Side-chain swaps in a minibinder against a bacterial DUF2004 protein

The target is a bacterial DUF2004 domain-containing protein: MKKNITYFGEVEINSSQEYNEGQIVIDNRQIKLDLNFYDGMPEYDWVAEYENYIKDLEQHKADVEAAIRADYEDGGDVKEYVDFHLEELDASIIDKVLVGTDASKSKEERLLTALKLKRIGFYPGNENYAVWDYTIGREIADMVVVINTDKTGKINYVTWES

The starting minibinder has 87 residues: MSVIAAFLVNGEAYALTKDGKVLKVSKETLSRHSARKLPKPLDASKIKSIGADVEDSKNGKKTIYKLIVNYDGKEYTYVRRIPKDKQ

Predicted structure:
């Protein structure tokens, strides 16, 4: 049976497919979405769960971005990410990343605001249901800032990964 | 920390270190890595080796996993940082 899933198109339900890709456009940027069933497709109505999450995507994104800032201000992993890249990247690369950011702010604040959403991964059946990847550019930095939410959009934790 | 052997059990990777510790790489971790870097679909039989290093974050609240996966002769690196209370 095939079902149309928002931003993924037609997906074979009751399939052994472990990985599916879709896309959404936010602020004129293409964001990758993926559905992951590494333990097989669950028997509960995961389609409805996904569609409920997506209905509130704008609010979830706002909450995720607030969590990024809160983590930075608490001296957490986002601050580590920012400090690491300001120390390790060439100044010419940093200058390019900061183009379009508020030049009246510190380099740290500018780099923090240069983080952009790149991908949202969905993991039906997992406590870390949605995995939000933010980057200053994957071609520039291998590491991404990662925000993990449950299926209701509640922040589980913030980290950085590659 | 040096890995001396690596093996798969039910799609989960395990690495034995020289000091006798067994590091587990969960299906979740491999799925996150695959979504970002590894070929898809992931074929576990093509994993030739796994190098691993495990350390604590500076404040001690997270475990940092640094993995080097040789997949079908190509090397992929992955760093995952997980709160100790979320494992």
């Amino acid at each position: 049976m095939k079902k149309n899933i928002t931003y993924f198109g037609e997906v074979e339900i009751n399939s052994s497919q472990e990985y599916n890709e879709g896309q959404i456009v936010i602020d004129n940027r293409q964001i990758k979405l993926d559905l992951n069933f590494y333990d097989g497709m669950p028997e509960y109505d995961w389609v409805a769960e996904y569609e409920n999450y997506i209905k509130d995507l704008e609010q979830h994104k706002a909450d995720v971005e607030a969590a990024i800032r809160a983590d930075y201000e608490d001296g957490g992993d986002v601050k580590e990410y920012v400090d690491f890249h300001l120390e390790e990247l060439d100044a010419s690369i940093i200058d390019k990343v900061l183009v379009g950011t508020d030049a009246s702010k510190s380099k740290e604040e500018r780099l923090l605001t240069a983080l952009k959403l790149k991908r949202i991964g969905f993991y039906p059946g997992n406590e870390n249901y949605a995995v939000w990847d933010y980057t200053i550019g994957r071609e520039i930095a291998d590491m991404v800032v990662v925000i993990n939410t449950d299926k209701t959009g509640k922040i589980n934790y913030v980290t950085w990964e590659s | 920390m040096s890995v001396i052997a690596a093996f798969l059990v039910n799609g989960e990777a395990y690495a034995l270190t020289k000091d006798g510790k067994v590091l587990k790489v969960s299906k979740e971790t491999l799925s996150r890595h695959s979504a970002r870097k590894l070929p898809k679909p992931l074929d576990a039989s093509k994993i030739k080796s796994i190098g691993a290093d495990v350390e604590d974050s500076k404040n001690g609240k997270k475990t940092i996993y640094k993995l080097i996966v040789n997949y079908d002769g190509k090397e992929y690196t992955y760093v995952r940082r997980i709160p100790k209370d979320k494992q």

At the outset, the binder's helix 1 lies across target Y38 and the acidic D39, D133, D142 and E161. Binder strand 5 follows the target's C-terminal stretch, Y157 to S162, and strand 4 reaches target D77. All structures and outcomes here come from computation, not from experiment. Each variant is compared with the parent sequence, meaning the best design so far, and swaps always refer to the binder.

R36→K/K86→R is predicted to weaken binding. In helix 1, R36 forms salt bridges with target D133 and E161, while lysine holds no stable contact. The new loop arginine reaches target N156, but the binder shifts and its K27 and E28 leave target Y38. Losing the forked guanidinium at 36 is a plausible cause, though neither swap is tested alone.

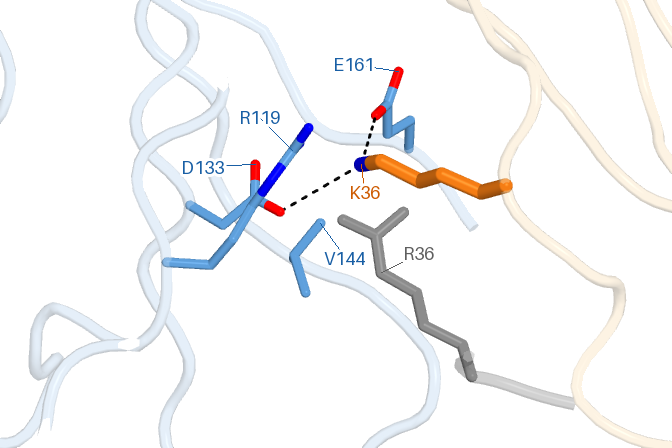
R36→K near target R119, D133, V144 and E161, with the old binder overlaid on the new pose (old side chain gray, new orange, target blue). The close-ups each come from a single predicted structure, whose polar contacts are dashed; the text counts only contacts that most of the models share.

P39→G ranks higher and becomes the parent sequence. This loop proline has no lasting contact, and glycine only grazes target Y19, E21 and K32. A freer backbone may let other residues settle: binder P41 replaces K40 against target Y19, and binder R36 and T77 gain hydrogen bonds to target S162.

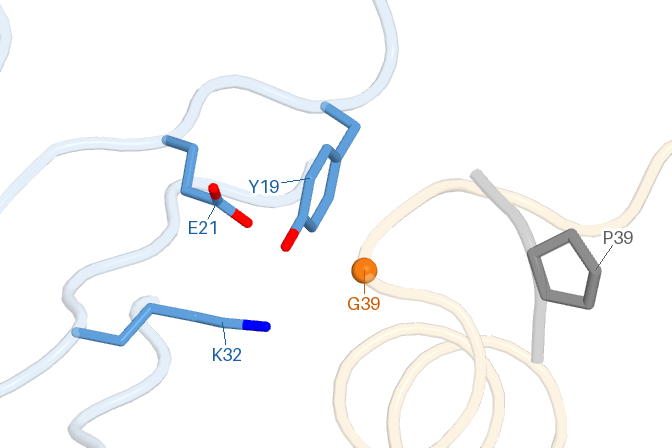
P39→G near target Y19, E21 and K32, with the old binder overlaid on the new pose.

K40→H is predicted to be neutral and is not kept. Either loop residue merely brushes target Y19, which suggests this side chain now contributes little.

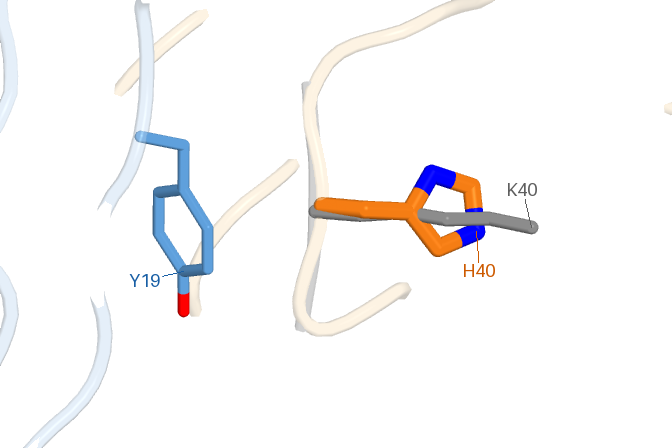
K40→H beside target Y19.

For R81→V, the predicted effect is negative. On strand 5, arginine rests against target W160 and makes backbone-mediated hydrogen bonds with T159 and W160. Valine packs against target F84 and W160 but loses both bonds, and binder K62 lets go of target D77. Hydrophobic contact apparently cannot replace that polar network.

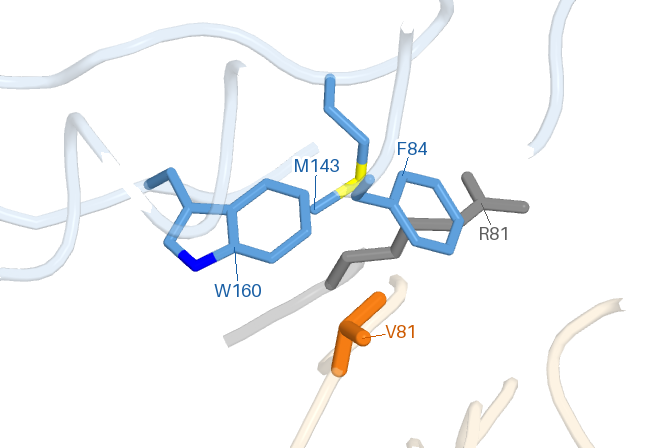
R81→V near target F84, M143 and W160, with the old binder overlaid on the new pose.

K66→R/L67→Y/V79→I/K86→E is predicted to strengthen binding, and all four swaps carry forward. Positions 66 and 67 on strand 4 stay off the target, I79 keeps valine's contacts with target M143 and S162, and E86 still lies against target Y157. Binder K62 gains packing with target T159, but the contacts do not reveal which swap helps.

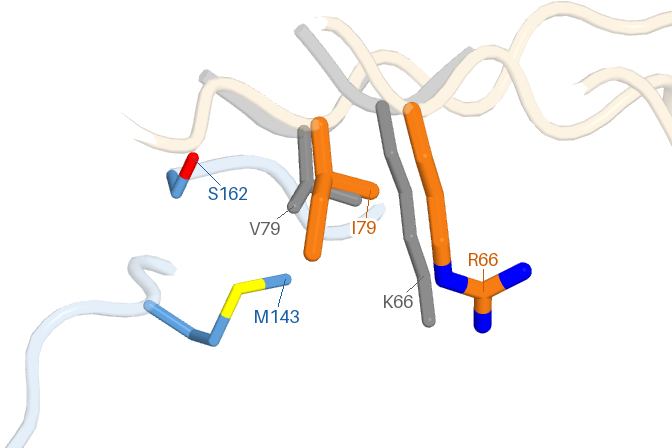
V79→I and K66→R, with target M143 and S162.

G39→F/K62→L ranks far lower. The variant cannot be placed reliably, so its contacts are unknown. Leucine cannot form K62's salt bridge to target D77, and phenylalanine may crowd the loop at 39, so either could be responsible.

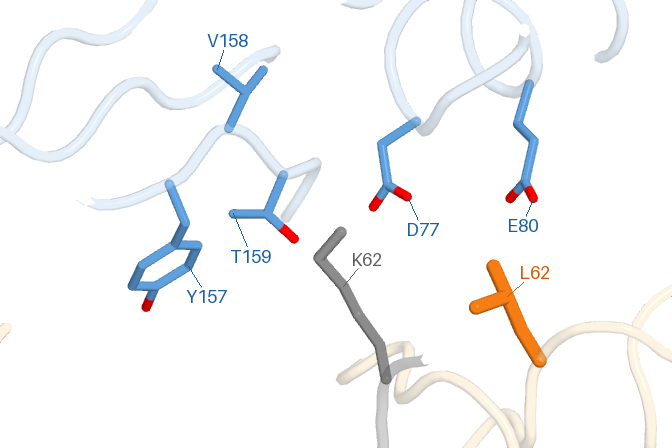
K62→L near target D77, V158 and T159, with the variant overlaid on the earlier pose.

E28→Q/A35→S/I79→L/I82→Y is predicted to be strongly deleterious. In the helix, residue 28 moves from target Y38 to Y123 and N128, and S35 hydrogen-bonds to target K32 and D34. The two strand swaps leave their own contacts unchanged. Binder K27 loses its salt bridge to target D39 and binder E86 leaves target Y157, which may outweigh the new bonds.

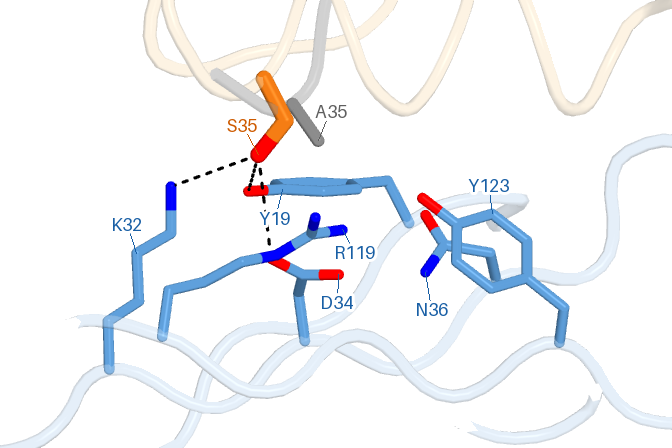
A35→S among target Y19, K32, D34 and N36.

H33→F/G51→S is predicted to be helpful, and both swaps join the parent sequence. Neither position, in helix 1 and strand 3 respectively, holds onto the target before or after, so the benefit may come through the binder's own fold. Binder R32 moves from target V131 to Y123, while binder A35 meets target Y19 and binder E86 bonds to target N128. Binder I79 parts from target M143.

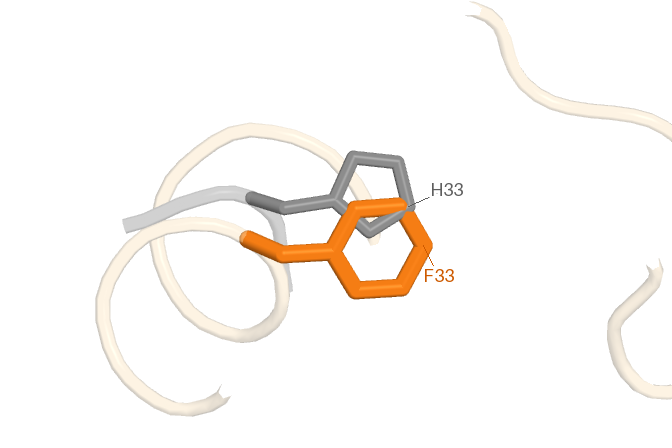
H33→F, with no target residue close enough to draw.

G39→E/K62→Q/T77→V/R81→L is predicted to weaken binding greatly. E39 gains salt bridges with target K32 and R138, but Q62 loses target D77, V158 and T159. On strand 5, V77 drops the backbone bond to target S162, and L81 retains only packing against target W160. The new charge pairs seemingly cannot offset losses along both strands.

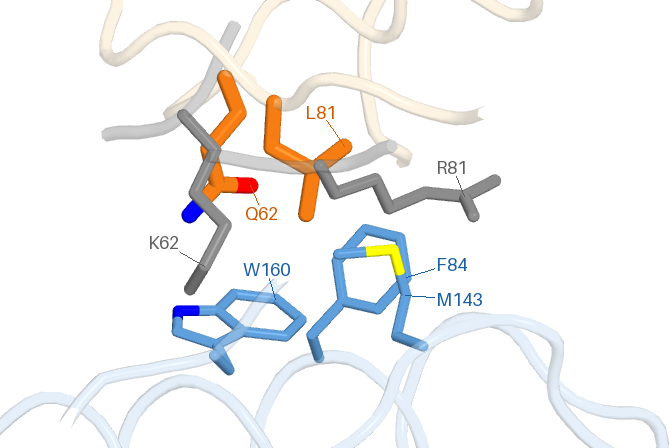
R81→L and K62→Q, with target F84, M143 and W160 and the old binder overlaid on the new pose.

R81→G/E86→D ranks lower. Glycine keeps the backbone bond to target T159 but has no side chain to lay against W160. Aspartate, one carbon shorter than glutamate, loses target N128 and Y157. Reach may matter at both positions.

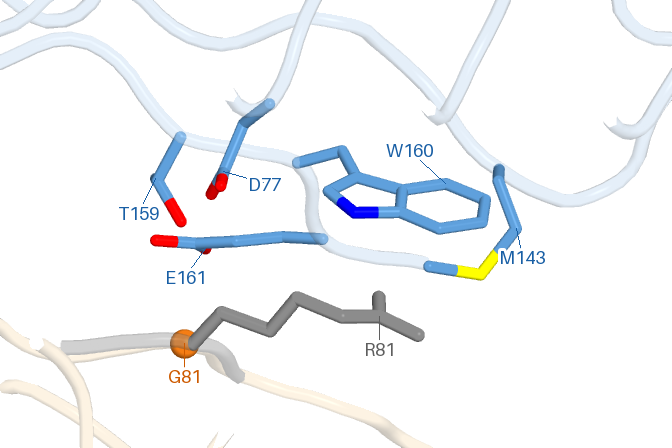
R81→G near target T159, W160 and E161.

K37→D alone has a large negative predicted effect. The helix lysine pairs with target D142 and packs against S162, whereas aspartate pairs with target R138 instead. Binder R36 also loses its bond to target S162. The likely lesson is that this acidic patch needs a positive partner, and that one salt bridge is not interchangeable with another.

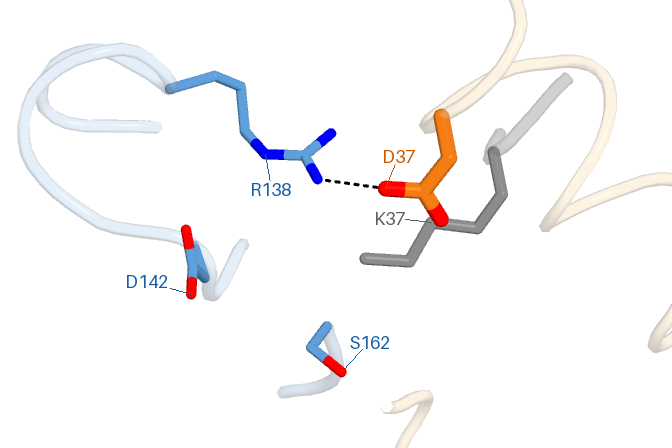
K37→D with target R138, D142 and S162.

E28→K/Y78→E/R80→K/R81→K is predicted to be very harmful. K28 leaves target Y38 for Y123 and N128, E78 gives up most of tyrosine's contact with target S162, and K80 touches target E161 without arginine's salt bridge. K81 gains salt bridges to target D77 and E80, but loosening around Y38 and the target's C-terminus probably costs more.

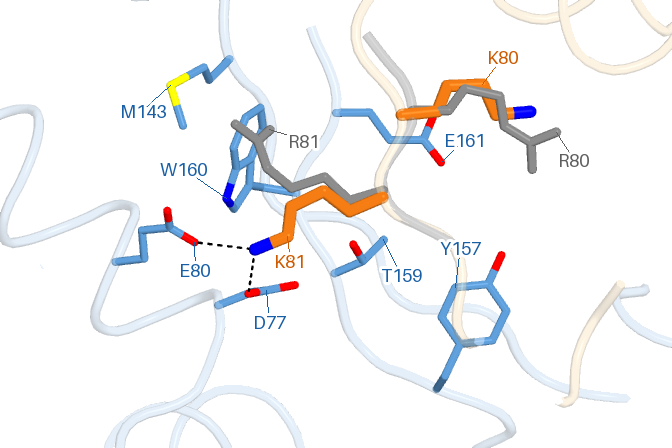
R81→K and R80→K near target D77, E80, W160 and E161.

S31→K/R32→E/K37→H/Y78→N is predicted to be deleterious. K31 adds packing with target Y123, and E32 trades a hydrogen bond to target N148 for bonds to R119 and Y123. H37 loses target D142, and both H37 and N78 scarcely reach target S162. This fits a need for lysine at 37, although the swaps cannot be separated.

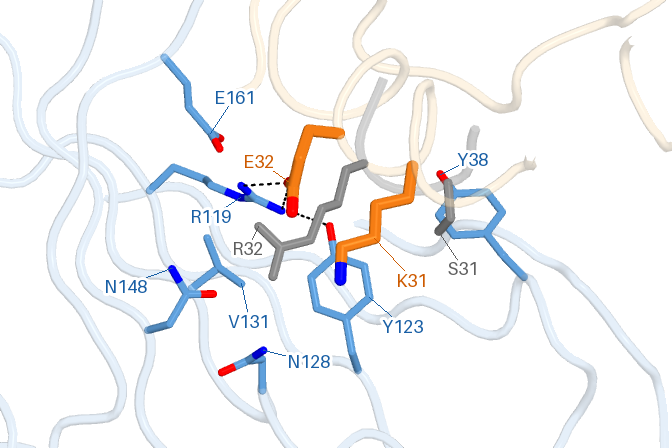
R32→E and S31→K among target Y38, R119, Y123 and N148.

K27→R/S31→R is predicted to be harmless but no improvement, so the parent sequence stays. R27 loses lysine's hold on target Y38 and D39. One helical turn along, R31 adds a salt bridge to target E18 and hydrogen bonds to the backbone of F37 and Y38. Gain and loss may cancel.

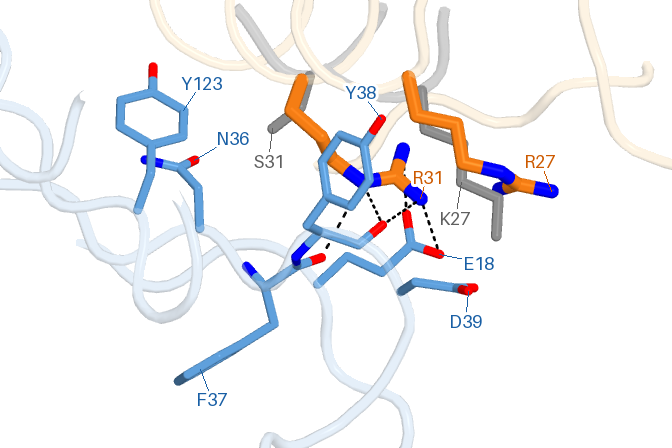
S31→R and K27→R near target E18, F37, Y38 and D39.

With E28→D/I82→E, the design ranks lower. D28 stays against target Y38 and adds hydrogen bonds to it and N126, while E82 loses isoleucine's faint contact with target Y157. The cost may be indirect, since binder R36 and T77 both lose their bonds to target S162.

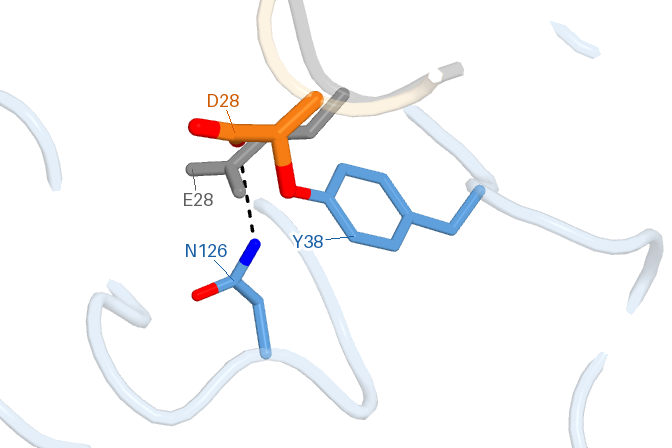
E28→D with target Y38 and N126.

The best design overall carries H33→F/P39→G/G51→S/K66→R/L67→Y/V79→I/K86→E and ranks far above the start, with a confidently predicted interface: MSVIAAFLVNGEAYALTKDGKVLKVSKETLSRFSARKLGKPLDASKIKSISADVEDSKNGKKTIYRYIVNYDGKEYTYIRRIPKDEQ

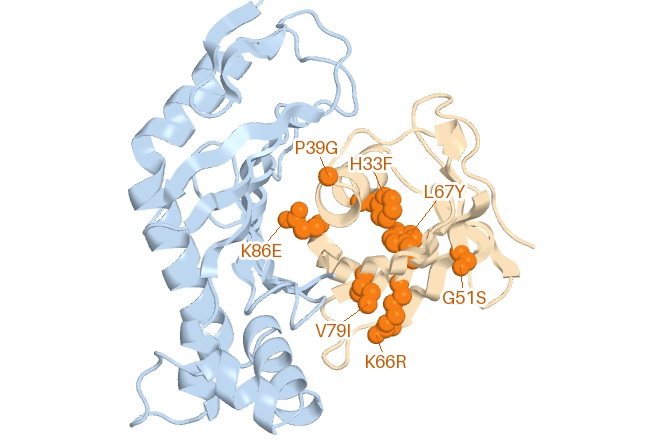
The final complex, with the target pale blue, the binder pale orange and the changed side chains as orange spheres.

The predictions favor long, positive binder side chains facing the target's acids: R36 at D133 and E161, K37 at D142, K62 at D77, and R80 at E161. Of these, only K37 is tested alone. They also favor backbone hydrogen bonds from binder strand 5 to target T159 and S162, with arginine at 81 against target W160 and tyrosine at 78 against target S162. The helix does best with K27, E28 and S31 around target Y38, followed by a loop with glycine at 39.

The changes to avoid, by these predictions, are a charge reversal at 37, a small or hydrophobic residue at 81, and probably an uncharged one at 62. New salt bridges elsewhere are no guarantee of improvement, whereas swaps that hardly touch the target can help, apparently by seating the existing interface better.